Scientist: The target is ferredoxin: MAYKILHDRNACIGCGACVAACDKFWSLKNGKSSLKGAKKVGINFELEVEDLGCNKDAAEVCPVNCIHIIDMKTGKKII

The starting design is a 91-residue minibinder: GENKRERDVRKAKRLFSRFRRGITEEEIIEIISSADEDMFREAADTKVSPRGLARFLLFMQKLPPETREKVIEEMSEEALRILIILLELLQ

Folding the sequences together gives this model.
């Protein structure tokens, strides 16, 4: 997998902007965003993907910056 | 009658309809950064950033009106309080 998407759901305020930007990967559940298909790893929900799709847009519109993306080839944090 | 959530949703929609066009991300950041940080403390336990809030508002402004109203209707109570605070600050 080329990218890892990390969601600190505890920090999420449930604004729904990420869902509006990226309903393919994100939904609202119980007042917070939920990353479809993610597994809980420590404090984060994590999903590995080959293509980011709209996930960078989703991360950029988050008012609390609770969505992060790592390039798994380089180990660098994209956002 | 209308409960508090319904009043807040209606208020957010009204305030957003008056939100000026053409304001830049940097202008929003400056206004938020100059505001009292305690303004947001009771609305959210999570630290909000001026840049994150500015990007959020500008994204919301770019949504089609019907989509924006649906997002406001579905957002959490916590996010709705933050949105109202922001829109009032930026009036």
């Amino acid at each position: 997998m080329a990218y890892k998407i990390l969601h600190d759901r505890n920090a999420c305020i449930g604004c729904g902007a990420c869902v509006a930007a990226c309903d393919k990967f994100w939904s609202l559940k119980n007042g917070k965003s939920s990353l479809k298909g993610a597994k809980k790893v420590g404090i984060n929900f994590e999903l590995e993907v080959e293509d980011l799709g709209c996930n960078k847009d989703a991360a950029e519109v988050c008012p609390v910056n609770c969505i992060h993306i790592i390039d798994m080839k380089t180990g660098k944090k994209i956002i | 009658g209308e409960n508090k959530r319904e009043r807040d949703v209606r208020k957010a929609k009204r305030l957003f309809s008056r939100f000026r066009r053409g304001i830049t991300e940097e202008e929003i950041i400056e206004i938020i950064s100059s505001a009292d940080e305690d303004m947001f403390r009771e609305a959210a336990d999570t630290k909000v950033s001026p840049r994150g809030l500015a990007r959020f508002l500008l994204f919301m402004q770019k949504l089609p009106p019907e989509t924006r109203e649906k997002v406001i209707e579905e957002m959490s109570e916590e996010a709705l309080r933050i949105l109202i605070i922001l829109l009032e600050l930026l009036q």

Where do they meet?

Colleague: At a largely nonpolar target patch: loop residues Ile13 to Gly16 and Cys62 to Asn65, beside helical Ala17, Ala20, Ala21 and Val61. The binder covers it with helices 4 and 6 and nearby loops. Every structure and binding outcome here is computed, not measured.

Scientist: The first step is K47A+R55G+E74Y. These binder residues only graze target Val64, Glu60 and Leu28, respectively. Is the predicted effect on affinity positive, negative or null?

Colleague: Strongly negative. Those contacts stay faint, while binder Leu63 loses target Ala20 and binder Ser76 loses target Gly31. Glycine may destabilize helix 4.

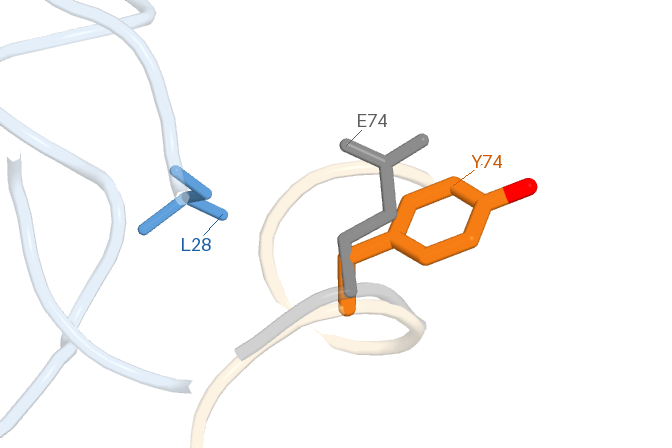
Binder edit E74Y near target Leu28, with the old side chain gray, the new one orange and target residues blue. The close-ups each come from a single predicted structure, whose polar contacts are dashed; the text counts only contacts that most of the models share.

Scientist: Binder Met75 touches target Cys15, Glu78 touches Ile13, and Ala79 touches both. If I introduce M75Y+E78N+A79D, does predicted binding go down?

Colleague: Yes, sharply, and no reliable pose emerges. Burying aspartate against nonpolar residues could be costly.

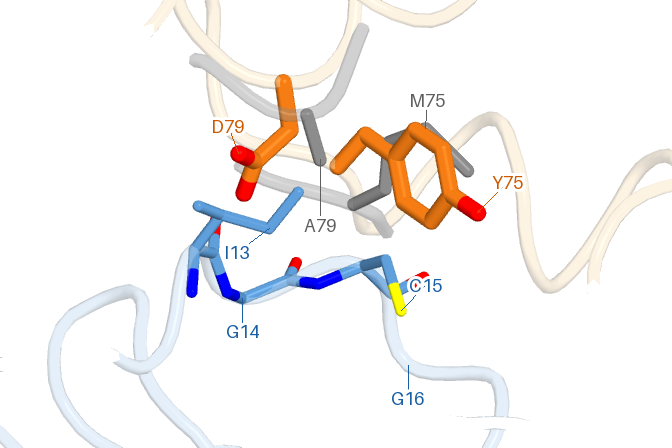
A79D and M75Y, overlaid on the earlier pose, by target Ile13 to Gly16.

Scientist: How is modelled binding affected by S49E+G52S+E78Q? Binder Ser49 hydrogen-bonds to target Asn65, Gly52 skims Cys62, Pro63 and Asn65, and Glu78 meets Ile13.

Colleague: Positively, so this becomes the running best. Binder Ser52 rests on target Pro63 and takes over the Asn65 bond from position 49. Gln78 keeps target Ile13, though Thr46 loses Ala11. Serine probably fills space that glycine leaves empty, but the edits share the credit.

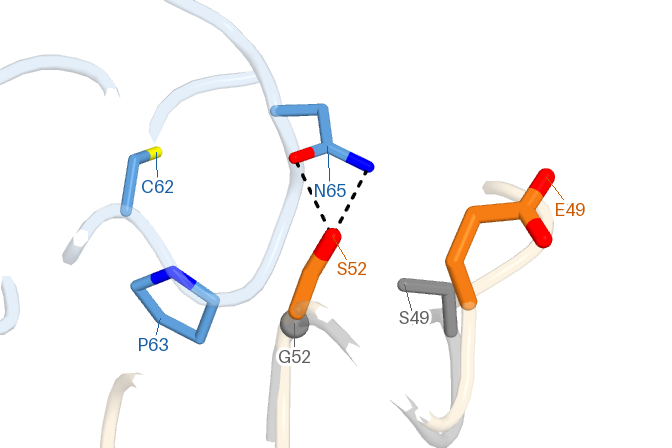
G52S and S49E beside target Cys62, Pro63 and Asn65.

Scientist: Binder Gln78, Ala79 and Ile82 surround target Ile13, with Ala79 also on Cys15. By your best estimate, does Q78I+A79F+I82L strengthen, weaken or preserve binding?

Colleague: Weakens it greatly, by this estimate. Binder Phe79 additionally reaches target Pro63, and Val71 gains Gly16, but positions 78 and 82 lose steady contact. The ring may prop helix 6 away.

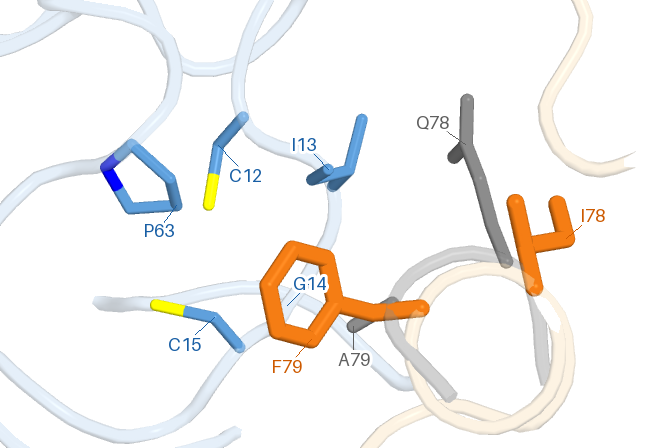
A79F and Q78I with target Cys12 to Cys15 and Pro63.

Scientist: Is E49L+S52T+F59M a predicted upgrade over the running best? Binder Glu49 brushes target Asn65, Ser52 holds Pro63 and Asn65, and Phe59 covers Ala17, Ala20, Ala21 and Val61.

Colleague: No, a large downgrade, with no dependable placement. Flexible methionine may cover those small side chains less well than a flat ring.

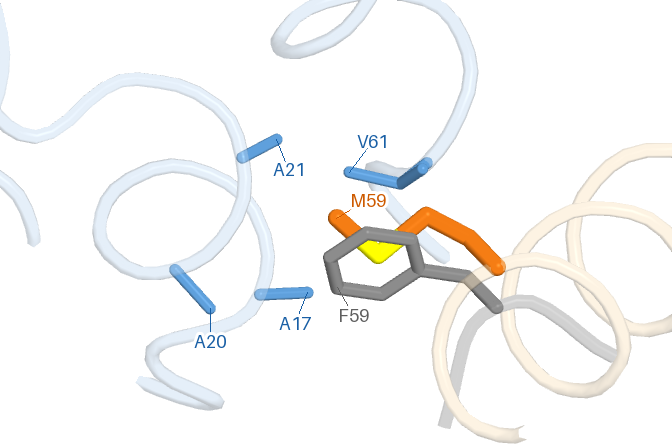
F59M with target Ala17, Ala20, Ala21 and Val61.

Scientist: L53P+F59H+E74K changes that same ring, plus binder Leu53, on target Pro63, and Glu74, at the edge of Leu28. Is the computed effect positive, negative or null?

Colleague: Very negative, and the docking is uncertain. Proline could disrupt helix 4, and histidine is polar for that patch.

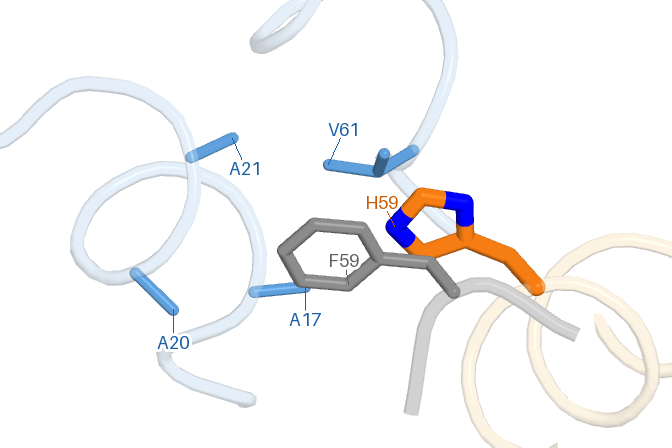
F59H with target Ala17, Ala20, Ala21 and Val61.

Scientist: Binder Glu74 grazes target Leu28, while Gln78 and Ala79 sit against Ile13. With E74A+Q78H+A79V, does predicted binding drop?

Colleague: Yes, steeply, leaving no trustworthy pose. Even valine may be too bulky at binder position 79.

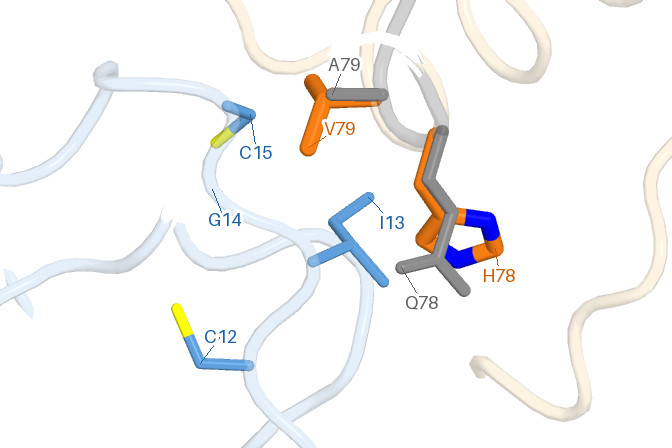
A79V and Q78H, overlaid on the earlier pose, by target Cys12 to Cys15.

Scientist: How does S52T+F59M+Q78F affect modelled binding? The old residues meet target Pro63 and Asn65, the alanine patch, and Ile13, respectively.

Colleague: Very negatively, and the pose shifts. Binder Met59 retains only target Ala17, and Thr52 lacks the Asn65 bond. Phe78 touches target Ile13, but binder Ala79 and Ile82 lose it, and Phe56 loses Ala17. Losing the ring at 59 plausibly unseats the binder.

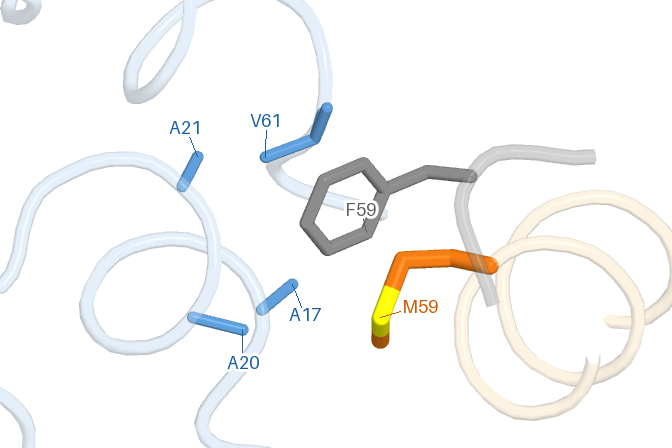
F59M against target Ala17, Ala20, Ala21 and Val61.

Scientist: Binder Phe56 spans target Cys15, Ala17 and Pro63, Phe59 covers the alanines, and Ala79 meets Ile13 and Cys15. What's your estimate for F56L+F59L+A79Y?

Colleague: Much weaker predicted binding, without a settled pose. Shrinking both rings while enlarging the alanine probably spoils the fit.

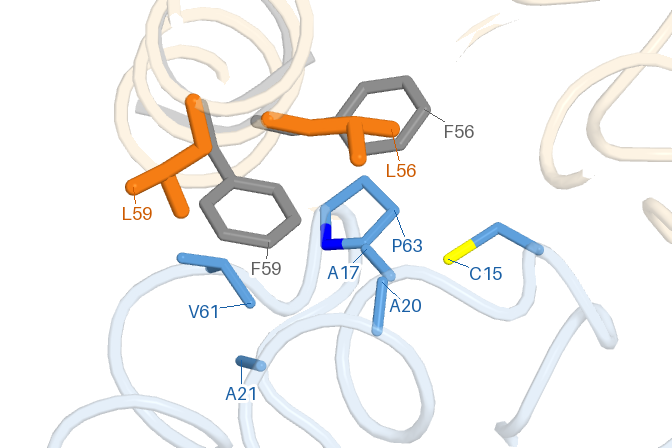
F59L and F56L, overlaid on the earlier pose, with target Cys15, Ala17, Ala20, Ala21, Val61 and Pro63.

Scientist: Is T46R+S76T+I82V a predicted upgrade? Binder Thr46 touches target Val64, Ser76 hydrogen-bonds to the backbone of Ile13 and Gly14, and Ile82 touches Ile13.

Colleague: Yes, and it's the new running best. Binder Arg46 reaches target Ala11 as well as Val64, Thr76 keeps the bonds and adds Gly31, and Val82 still meets Ile13. Arginine's length and threonine's methyl may extend the packing, though neither is tested alone.

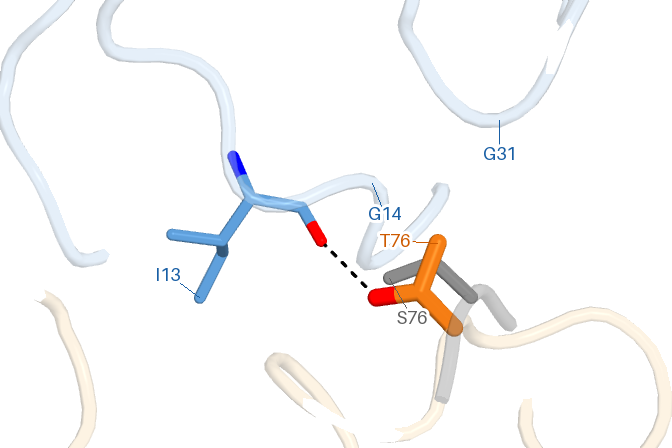
S76T with target Ile13, Gly14 and Gly31.

Scientist: Next is S52L+F56L+L63R. Binder Ser52 bonds to target Asn65, Phe56 spans Cys15, Ala17 and Pro63, and Leu63 touches Ala20. Is the predicted effect positive, negative or null?

Colleague: Heavily negative. Binder Leu52 touches target Pro63 and Asn65 without the bond, Leu56 keeps only Pro63, and Arg63 has no stable partner. Binder Val48, Phe59 and Val82 also lose contacts, suggesting a general loosening.

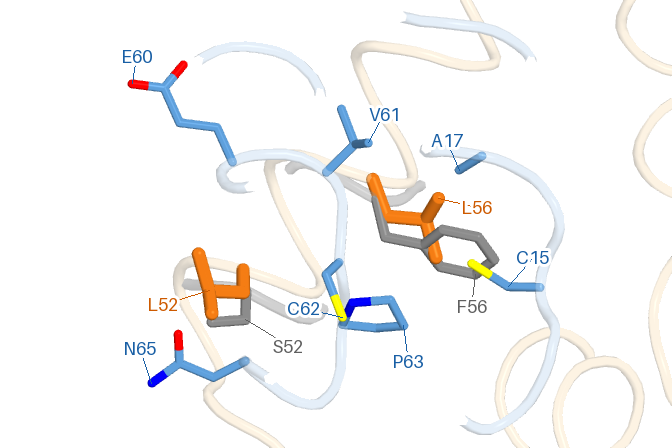
S52L and F56L with target Cys15, Ala17, Pro63 and Asn65.

Scientist: Binder Val48 leans on target Val64, and Gln78 and Ala79 on Ile13. Does modelled binding fall with V48A+Q78Y+A79Q?

Colleague: Yes, a long way, and the placement is unreliable. Crowding at binder position 79 is again a suspect.

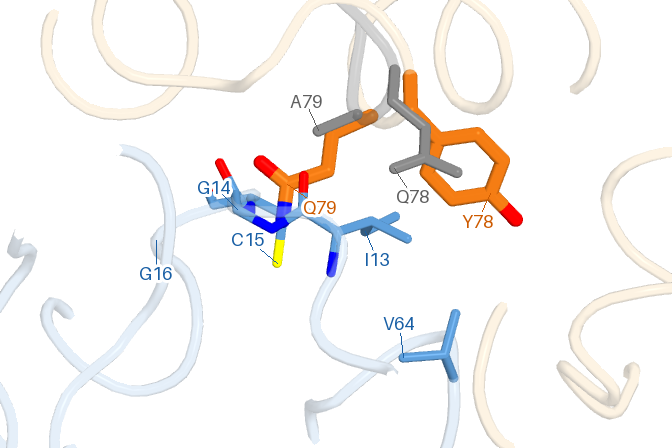
A79Q and Q78Y, overlaid on the earlier pose, by target Ile13 to Gly16 and Val64.

Scientist: How is predicted binding affected by S52F+E74R+V82I? Binder Ser52 holds target Pro63 and Asn65, Glu74 skims Gly14 and Leu28, and Val82 touches Ile13.

Colleague: It isn't, really, so the running best stays. Binder Phe52 touches both partners without a hydrogen bond, Arg74 settles against target Leu28, Ile82 keeps Ile13, and Arg46 loses Val64. New packing may offset the lost bond.

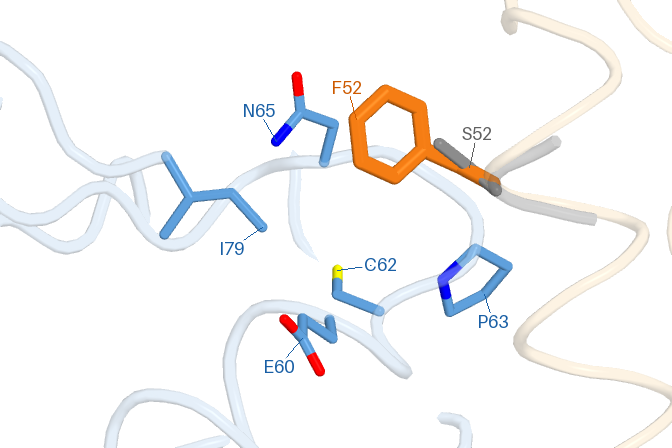
S52F with target Glu60, Cys62, Pro63 and Asn65.

Scientist: Would you estimate that L53Y+E74F+V82M strengthens, weakens or preserves binding? Binder Leu53 now only brushes target Pro63, Glu74 grazes Gly14 and Leu28, and Val82 meets Ile13.

Colleague: Weakens it severely, by this estimate, with no credible pose. The contacts don't explain why.

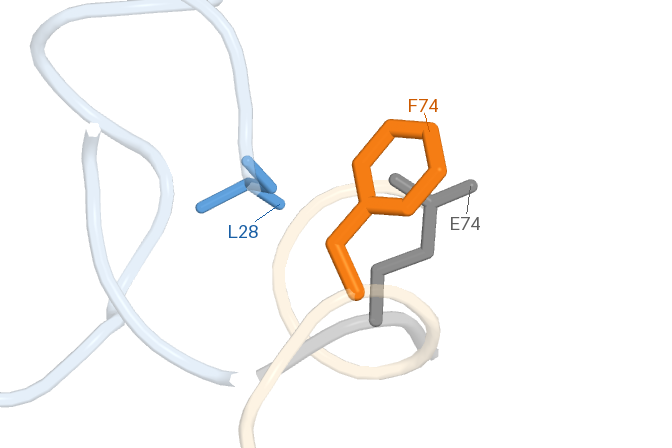
E74F near target Leu28.

Scientist: Binder Arg46 touches target Ala11 and Val64, Glu49 brushes Asn65, and Phe59 covers the alanines. Is R46N+E49L+F59Y a computed upgrade?

Colleague: No, a major downgrade, and the docking is unresolved. Tyrosine keeps the ring, but its hydroxyl may suit the nonpolar patch poorly.

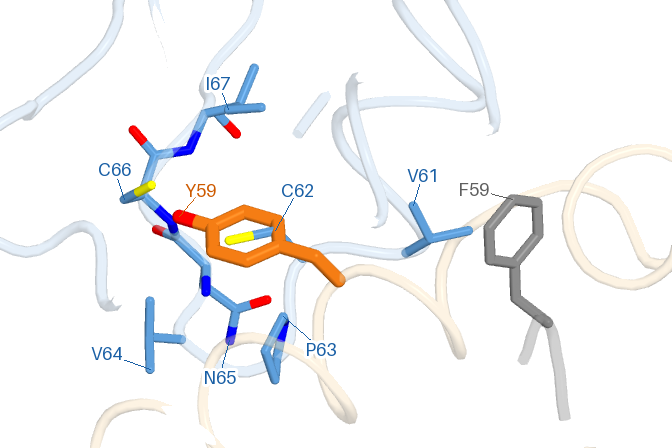
F59Y, overlaid on the earlier pose, with target Val61 to Ile67.

Scientist: R46V+S52G+Q78E replaces the binder residues on target Ala11 and Val64, on Pro63 and Asn65, and on Ile13. Is the predicted effect positive, negative or null?

Colleague: Negative. Binder Val46 keeps only target Val64, Gly52 loses the Asn65 bond, and Glu78 still meets Ile13. Binder Leu53 and Arg55 gain target Pro63 and Glu60, while Val48 loses Val64. Shorter side chains at 46 and 52 probably give up useful packing.

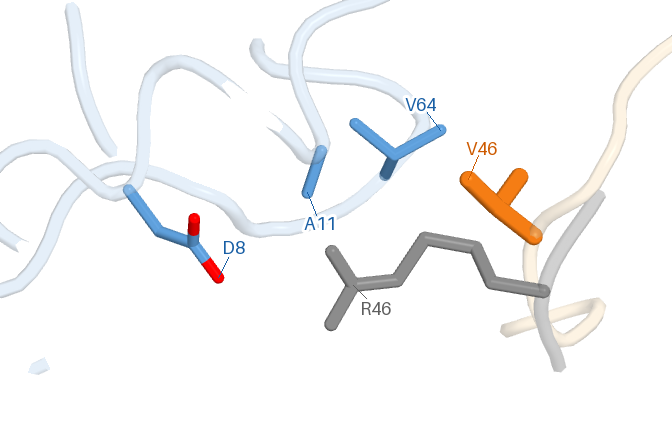
R46V with target Asp8, Ala11 and Val64.

Scientist: Binder Glu49 grazes target Asn65, Phe59 covers the alanines and Val61, and Ala79 meets Ile13 and Cys15. Does E49M+F59I+A79V lower predicted binding?

Colleague: Yes, drastically, and no pose is convincing. Branched side chains at 59 and 79 may fit neither spot.

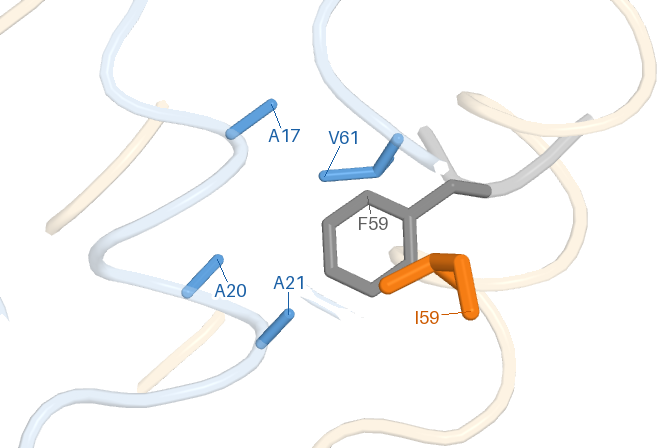
F59I with target Ala17, Ala20, Ala21 and Val61.

Scientist: Which design comes out best overall?

Colleague: The one carrying S49E+G52S+E78Q and T46R+S76T+I82V. It is predicted to bind better than the start, with a confidently modelled interface: GENKRERDVRKAKRLFSRFRRGITEEEIIEIISSADEDMFREAADRKVEPRSLARFLLFMQKLPPETREKVIEEMTEQALRVLIILLELLQ

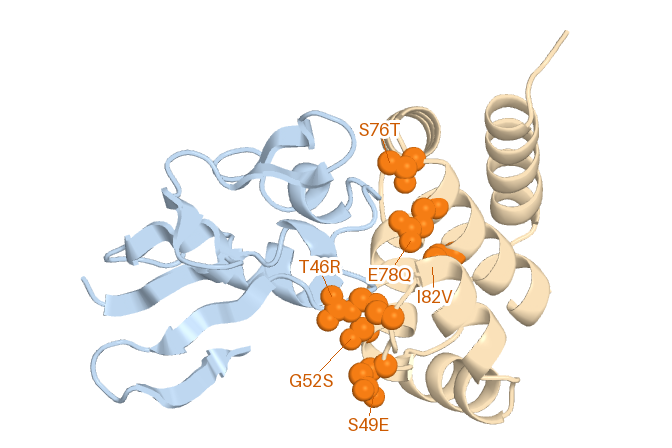
The final complex, with the target pale blue, the binder pale orange and side chains that differ from the start as orange spheres.

Scientist: So what does this target want from a binder?

Colleague: The predictions favor phenylalanines at binder positions 56 and 59, lying across target Cys15, Ala17, Ala20, Ala21, Val61 and Pro63, with Leu63 and Met75 alongside. They favor little Ala79 against target Ile13 and Cys15, flanked by glutamine at 78 and valine or isoleucine at 82. Binder position 76 suits a small hydroxyl residue, threonine in the best design, bonding to the target's loop backbone.

At the other edge, they favor binder Arg46 and Val48 on target Val64, and Ser52 bonding to Asn65, although a variant with phenylalanine at 52 fares about as well. Avoid replacing either core ring, enlarging Ala79, or putting glycine or proline into helix 4. Edits always come in groups, so each single-position preference remains an inference.